Side-chain swaps in a minibinder for a mycobacterial acyl carrier protein

The target is an acyl carrier protein from Mycobacterium, a member of a family that holds growing acyl chains during their synthesis. The site combines a helical face, rich in hydrophobic side chains, with a neighboring stretch that carries acidic ones.

Target sequence: MSIRDRVRRYIIEDLKWPDEPSALTDDFSLIEGRVLDSIRVLSLVQFLESEYGIEVRDTEITSQHLDTLARIENYVTTKQAPQGQESG

Starting binder, a helical design of 93 residues: NNEEEEEEEEEDLREYRRLMRLLIRLLRRRKKAGENNSEQIRELLKEFIDEVAKIIKDPELQIVLKEIKEVVEDEDSTFDDLIEGLEAFLAVQ

This is the structural model for those sequences.
Amino acid sequence: MSIRDRVRRYIIEDLKWPDEPSALTDDFSLIEGRVLDSIRVLSLVQFLESEYGIEVRDTEITSQHLDTLARIENYVTTKQAPQGQESG
Amino acid sequence: NNEEEEEEEEEDLREYRRLMRLLIRLLRRRKKAGENNSEQIRELLKEFIDEVAKIIKDPELQIVLKEIKEVVEDEDSTFDDLIEGLEAFLAVQ
């Protein structure tokens, strides 16, 4: 299961997404869509650390990394990369 | 019914306690890296404490949340002061 698909399922099931699953697209803004607040963003971080074995630093808890499924996937992928990963 | 409402309140409190443990981990990671203060983590804590305070009804926990907020707003507080505040919340049974 892709990172996007797994995180989508987490949002639907654990964060109680209230709408059609198809409305939760890869580019849907989780902050403007009111999916993420101060509590839920921490719940998401805890999930990502547990599920993908990554270490999320507090400075990385930003909309650039977490506001959409696509950004979350890119962030997690970057965090799973071995030391010395370059951009791309 | 009342049993379902009590179970939901207990589940919320268990979640907030887990998230406070996460926040303690974040603070300890910063401290291990040699840092003693961060505007970003203080802002995150402030927002989290404010949201939890809107939901928690227990007056003893409300007192602890107010004390944590005062520590967060004190610019001279250290990561150790913040950790102590969060641990005080966790110590309330």

All structures and changes in binding described here come from computation, and none is measured.

In the starting model, the binder's first helix lies across the target's Ile39, Leu42, Ser43, Val45 and Gln46, with arginines reaching its Glu49, Glu55 and Asp58. The second helix adds contacts with the target's Ile39, Leu42 and Asp58. Each variant makes one or more swaps in the best binder so far, called the reference, and is compared with it.

1. The first variant has methionine in place of Leu22, a first-helix residue that rests against the target's Leu42, Val45 and Gln46. Its predicted affinity comes out behind the reference's. Met22 meets the target's Ser43 instead, and the binder shifts. Some new contacts form, but the binder's Leu19 and Leu23 leave the target's Leu42, and its Glu15 loses a hydrogen bond to the target's Ser43. Branched leucine probably seats the helix better than a longer, flexible chain does. Leu22 stays.

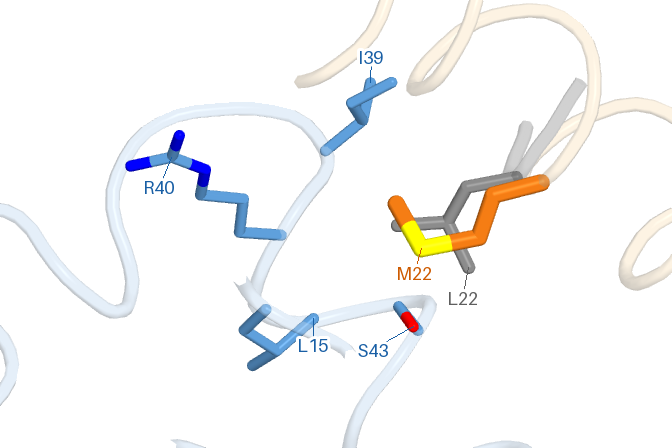
Methionine in place of Leu22 near the target's Ile39 and Ser43, with the old binder laid onto the new pose, the old side chain gray, the new one orange and target residues blue. Throughout, dashed lines are the polar contacts of just the one model drawn; only those that persist from model to model count as bonds in the text.

2. This variant has lysine in place of Arg25, threonine in place of Leu44 and isoleucine in place of Glu47. Arg25 forms a salt bridge with the target's Glu49, while on the second helix Leu44 leans on the target's Leu42 and Glu47 grazes its Ser38. Predicted affinity is far lower, and the model cannot place the binder reliably. Shrinking Leu44 to a polar residue may cost hydrophobic contact, but the swaps cannot be judged separately. All are dropped.

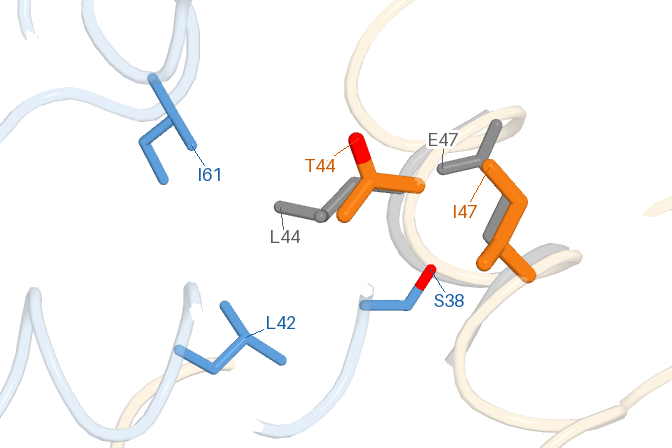
Threonine in place of Leu44 and isoleucine in place of Glu47, laid onto the earlier pose beside the target's Ser38, Leu42 and Ile61.

3. Next come aspartate in place of Glu15, which hydrogen-bonds to the target's Ser43, and isoleucine in place of Glu51, which lies against the target's Ile39. This binder is expected to engage the target much less tightly than the reference, and its position is uncertain. The shorter aspartate may fall short of the serine, or the loss of Glu51 may matter more. Neither swap is kept.

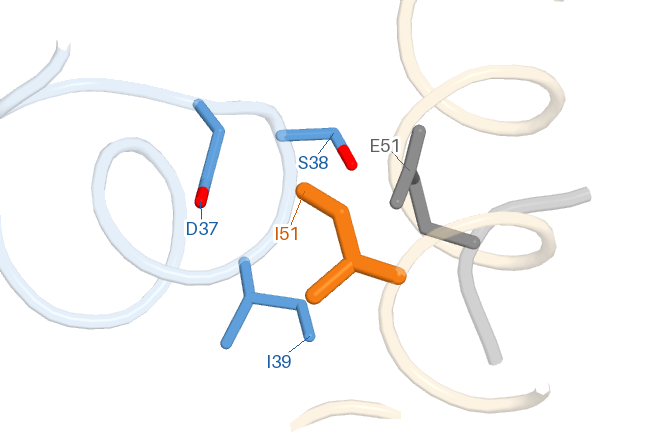
Isoleucine in place of Glu51, with the target's Asp37, Ser38 and Ile39.

4. Glutamate goes in place of Arg18, lysine in place of Arg30 and alanine in place of Glu47. Arg30 contacts the target's Asp58 and forms a salt bridge with it, while Arg18 and Glu47 only brush the target's Gln46 and Ser38, respectively. When modeled, the complex is greatly destabilized, with no dependable arrangement. Reversing the charge at position 18 could be unfavorable near an acidic surface, though that swap is not isolated. The reference stands.

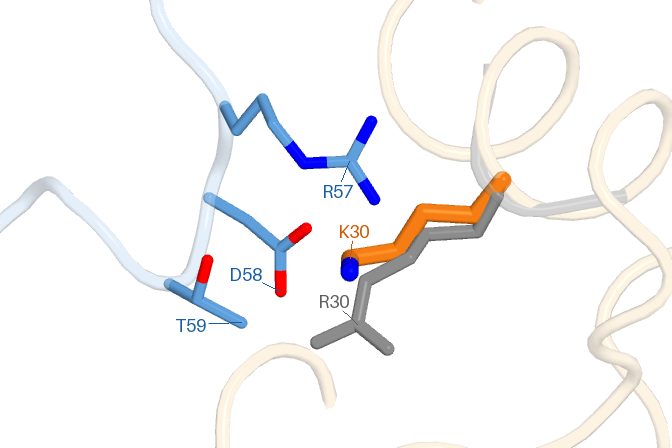
Lysine in place of Arg30, laid onto the earlier pose beside the target's Arg57, Asp58 and Thr59.

5. Histidine goes in place of Gln40, a second-helix residue in faint contact with the target's Asp58, Thr59 and Ile61. The variant is predicted to bind more tightly. His40 hydrogen-bonds to the backbone of the target's Asp58 and Ile61 and settles against its Asp58 and Thr59. A rigid ring with polar nitrogens seems to suit this exposed backbone. This variant becomes the reference.

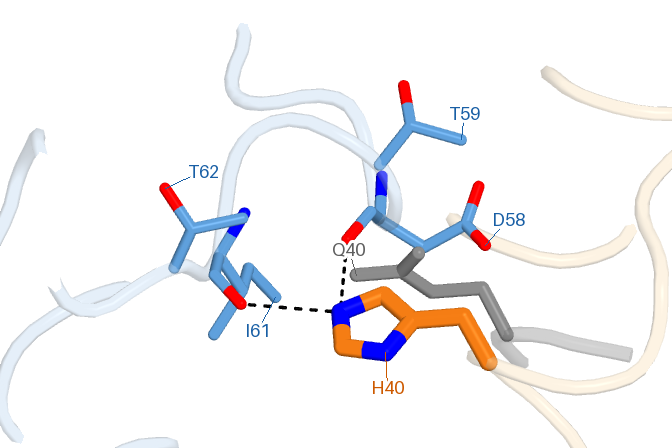
Histidine in place of Gln40, with the target's Asp58, Thr59, Ile61 and Thr62.

6. This variant has threonine in place of Leu19, which sits against the target's Leu42, and methionine in place of Ile55, which just reaches the target's Ile39. Its computed affinity falls far behind, and no trustworthy placement emerges. Small, polar threonine probably covers the hydrophobic face poorly, although Met55 may contribute to the loss. Both are discarded.

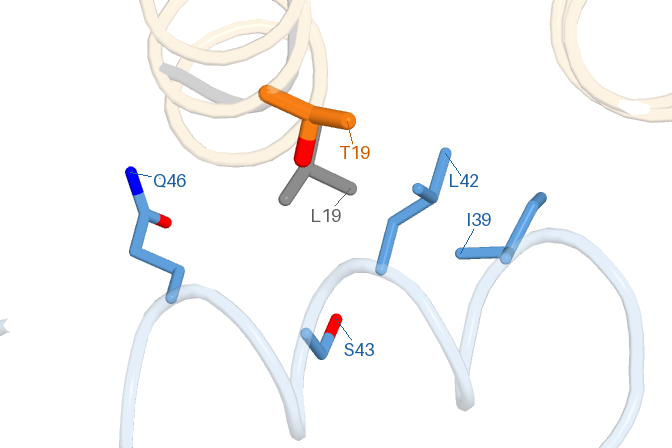
Threonine in place of Leu19, laid onto the earlier pose beside the target's Ile39, Leu42, Ser43 and Gln46.

7. Lysine goes in place of Val52, a second-helix residue that lightly touches the target's Ile39 in the reference. Predicted affinity is much lower, and the model finds no convincing way to dock the binder. A long, charged side chain may be hard to fit beside the isoleucine, or it may disturb the binder's own core. Val52 remains.

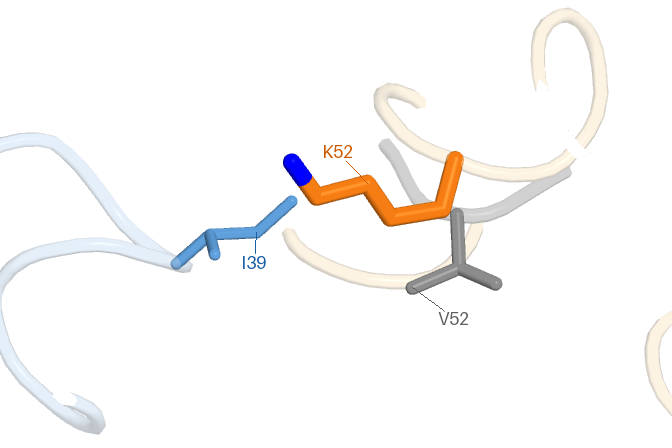
Lysine in place of Val52, laid onto the earlier pose beside the target's Ile39.

8. Here lysine is in place of Arg18, asparagine in place of His40 and asparagine in place of Gln93. Arg18 lies against the target's Gln46, His40 holds the backbone bonds just described, and Gln93, at the end of the chain, has no lasting target contact. This binder is expected to engage the target about as tightly as the reference. Lys18 makes a backbone hydrogen bond with the target's Gln46, Asn40 only skims its Asp58 and Thr59, and Asn93 stays clear. A gain may offset a loss, or the histidine's bonds may be dispensable. The reference is unchanged.

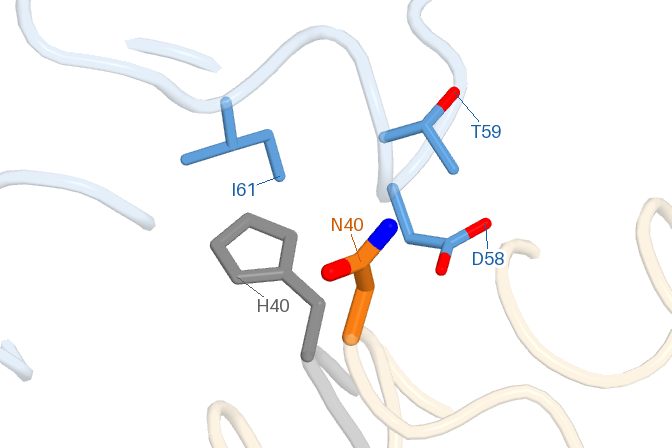
Asparagine in place of His40, with the target's Asp58, Thr59 and Ile61.

9. Asparagine goes in place of Glu51, which rests on the target's Ile39. The modeled complex is destabilized. Yet Asn51 keeps that contact and adds a hydrogen bond to the target's Ser38, which also gains a backbone hydrogen bond with the binder's Glu47. The contacts do not explain the result, though the lost negative charge may play a part. Glu51 stays.

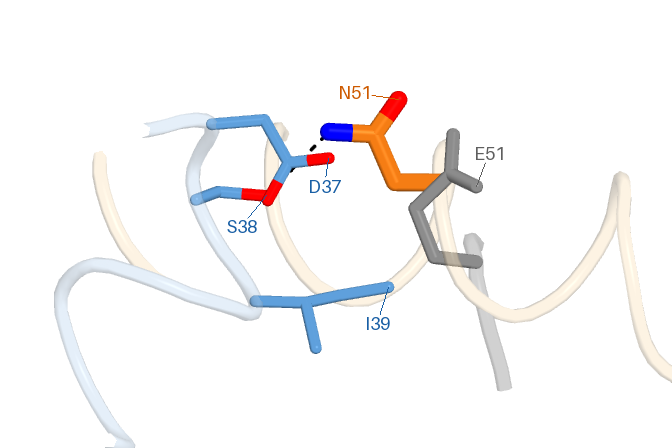
Asparagine in place of Glu51, with the target's Asp37, Ser38 and Ile39.

10. Leucine goes in place of His40, the residue bonded to the backbone of the target's Asp58 and Ile61. The variant is predicted to bind far more loosely. Leu40 still touches both residues, but the hydrogen bonds are gone and the binder sits differently. Since the variant with Asn40 also lacks those bonds, leucine's branched, nonpolar shape may be the larger problem. His40 is retained.

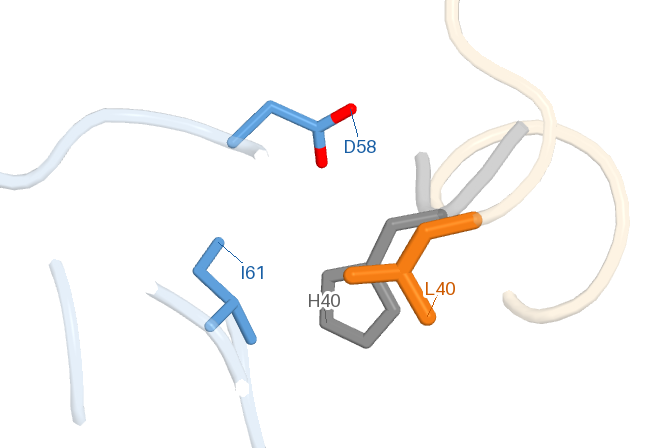
Leucine in place of His40, with the old binder laid onto the new pose beside the target's Asp58 and Ile61.

11. This variant has lysine in place of Arg30, leucine in place of Ile41 and alanine in place of Gly85. Arg30 pairs with the target's Asp58, Ile41 leans on that same residue, and Gly85, in the fourth helix, makes no steady target contact. Predicted affinity comes out ahead. Lys30 keeps the salt bridge and lies against the aspartate, Leu41 stays in contact with it, and the binder's own Ser38, in a loop, now hydrogen-bonds to it. Ala85 remains off the interface but could steady its helix. No single swap can take the credit, though Lys30 is evidently acceptable here, despite its part in variant 4. All three enter the reference.

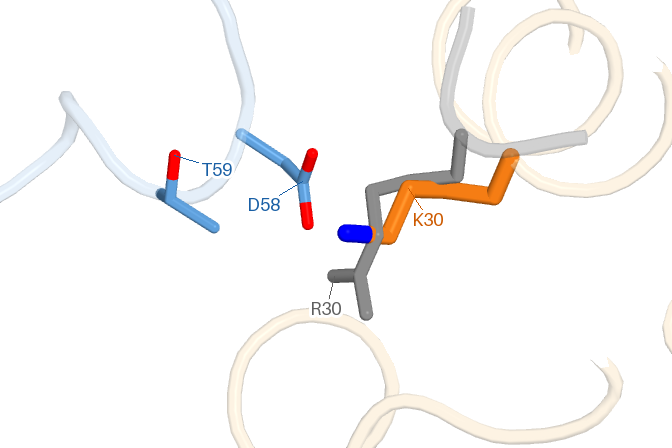
Lysine in place of Arg30, with the target's Asp58 and Thr59.

12. Aspartate goes in place of Glu51, next to the target's Ile39. Computed affinity is similar to the reference's. Asp51 keeps that contact, and the same hydrogen bonds to the target's Ser38 appear as with asparagine. Because aspartate resembles asparagine but keeps the charge, the comparison hints that an acid suits this position. With no clear gain, Glu51 stays.

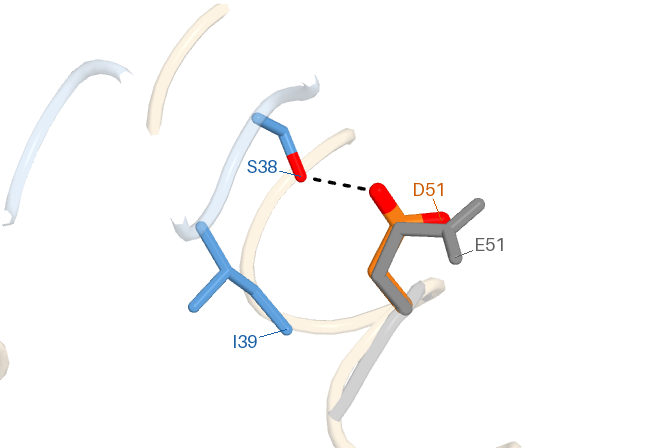
Aspartate in place of Glu51, with the target's Ser38 and Ile39.

13. Tryptophan goes in place of Glu51, again beside the target's Ile39. This binder is expected to engage the target less tightly. Trp51 touches the isoleucine, and the binder's Glu47 gains contact and a hydrogen bond with the target's Ser38. However, the binder's Tyr16 and Val52 lose the target's Ile39, and its Leu44 loses the target's Ile61. The bulky ring probably crowds out its neighbors, besides removing the charge. The swap is dropped.

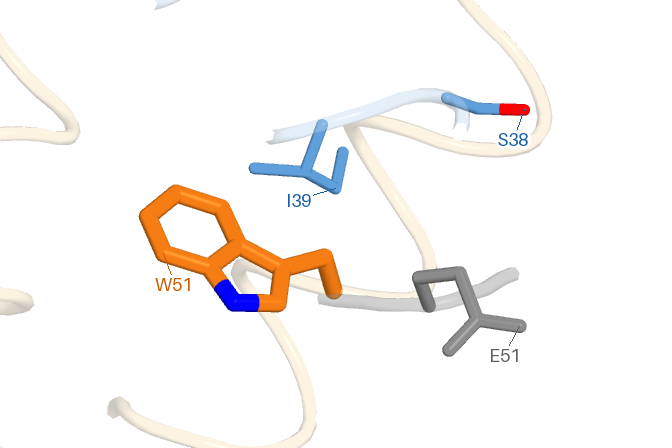
Tryptophan in place of Glu51, with the target's Ser38 and Ile39.

14. On the first helix, isoleucine goes in place of Leu13, which has no persistent target contact, and methionine in place of Leu26, which rests against the target's Asp58. When modeled, the complex is stabilized. Met26 keeps that contact and extends to the target's Ile61, while Ile13 stays out of the interface. Methionine's reach toward a hydrophobic partner is a plausible cause, although it is not tested alone. Both swaps join the reference.

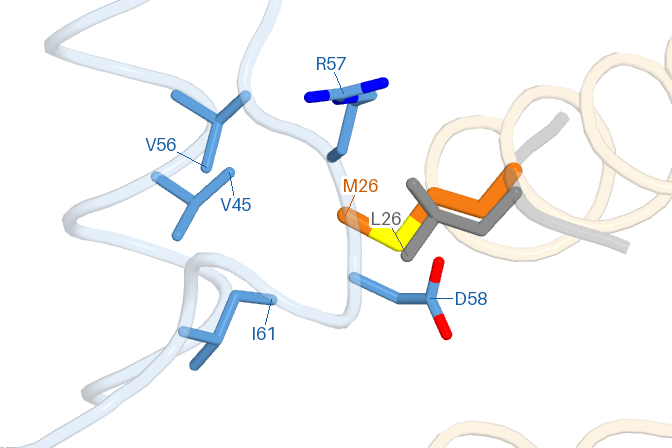
Methionine in place of Leu26, with the target's Val45, Val56, Asp58 and Ile61.

15. Isoleucine goes in place of Arg18, and methionine in place of His40. In the current reference, Arg18 makes a backbone hydrogen bond with the target's Gln46, and His40 only grazes the target's Asp58. The variant is predicted to bind much like the reference. Ile18 lies against the glutamine, Met40 brushes the target's Asp58 and Ile61, and the binder's Glu47 gains a backbone hydrogen bond with the target's Ser38. With the histidine's bonds already absent, there may be little to lose, and flexible methionine may fit more easily than leucine. Neither swap is adopted.

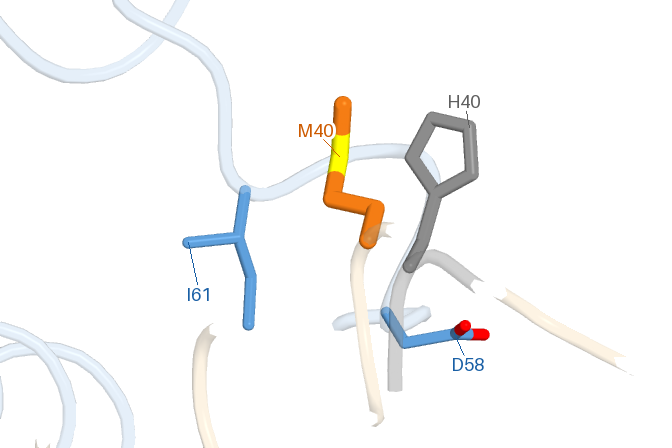
Methionine in place of His40, with the target's Asp58 and Ile61.

16. This variant has methionine in place of Leu19, which contacts the target's Leu42 and Gln46, and asparagine in place of Glu51, which contacts its Ile39. Predicted affinity comes out even. Met19 spreads over the target's Ile39, Leu42 and Ser43, and Asn51 again touches its Ile39 and hydrogen-bonds to its Ser38. Elsewhere, the binder's Leu44 and Glu47 reach that serine, Arg25 bonds to the target's Val56 backbone, and Arg29 loses close contact with the target's Glu55. Met19 may offset the cost of asparagine seen in variant 9, but the reference has changed since then. Neither is carried forward.

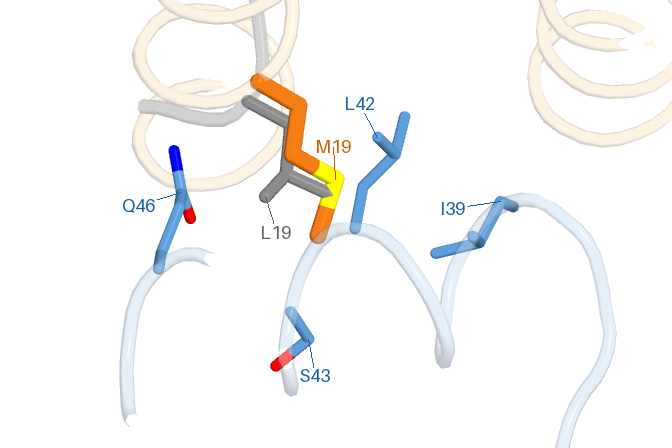
Methionine in place of Leu19, with the target's Ile39, Leu42, Ser43 and Gln46.

The best design is variant 14, which carries Ile13, Met26, Lys30, His40, Leu41 and Ala85. It is predicted to bind far better than the starting binder, and its interface is modeled with confidence.

Final sequence: NNEEEEEEEEEDIREYRRLMRLLIRMLRRKKKAGENNSEHLRELLKEFIDEVAKIIKDPELQIVLKEIKEVVEDEDSTFDDLIEALEAFLAVQ

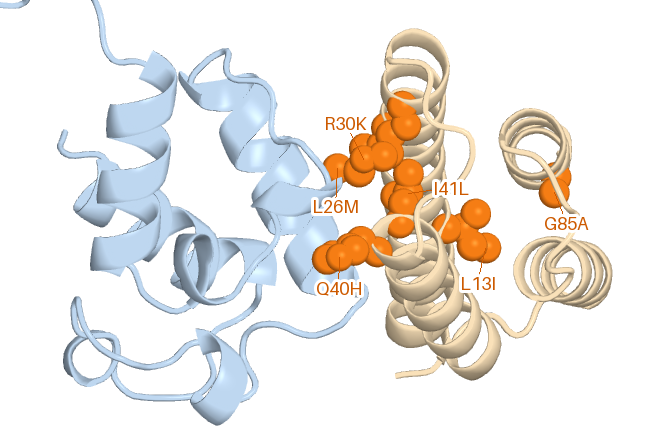
The whole final complex, with the target pale blue, the binder pale orange and the side chains that differ from the start as orange spheres.

The predictions favor a binder that covers the target's Ile39, Leu42 and Val45 with hydrophobic side chains, here Tyr16, Leu19, Leu22, Leu23, Phe48 and Val52. Leucine is preferred to methionine at position 22, while position 19 appears to accept either. The binder's Glu15 supplies a hydrogen bond to the target's Ser43, and an acid, glutamate or aspartate, is favored at position 51.

Along the acidic stretch, the favored design sets Arg25, Arg29 and Lys30 against the target's Glu49, Glu55 and Asp58. Its Leu41 and Ser38 also meet that aspartate, and its Met26 and Leu44 reach the target's Ile61. Histidine improves on glutamine at binder position 40, although its backbone bonds do not persist in the final model.

The predictions argue against leucine at binder position 40, lysine at 52, and tryptophan or a lone asparagine swap at 51. Threonine at 19 or 44 is also suspect, but is seen only alongside other swaps. Extra hydrogen bonds alone do not ensure a predicted gain, and the improvements here all keep the hydrophobic face covered while changing the side chains around the target's Asp58.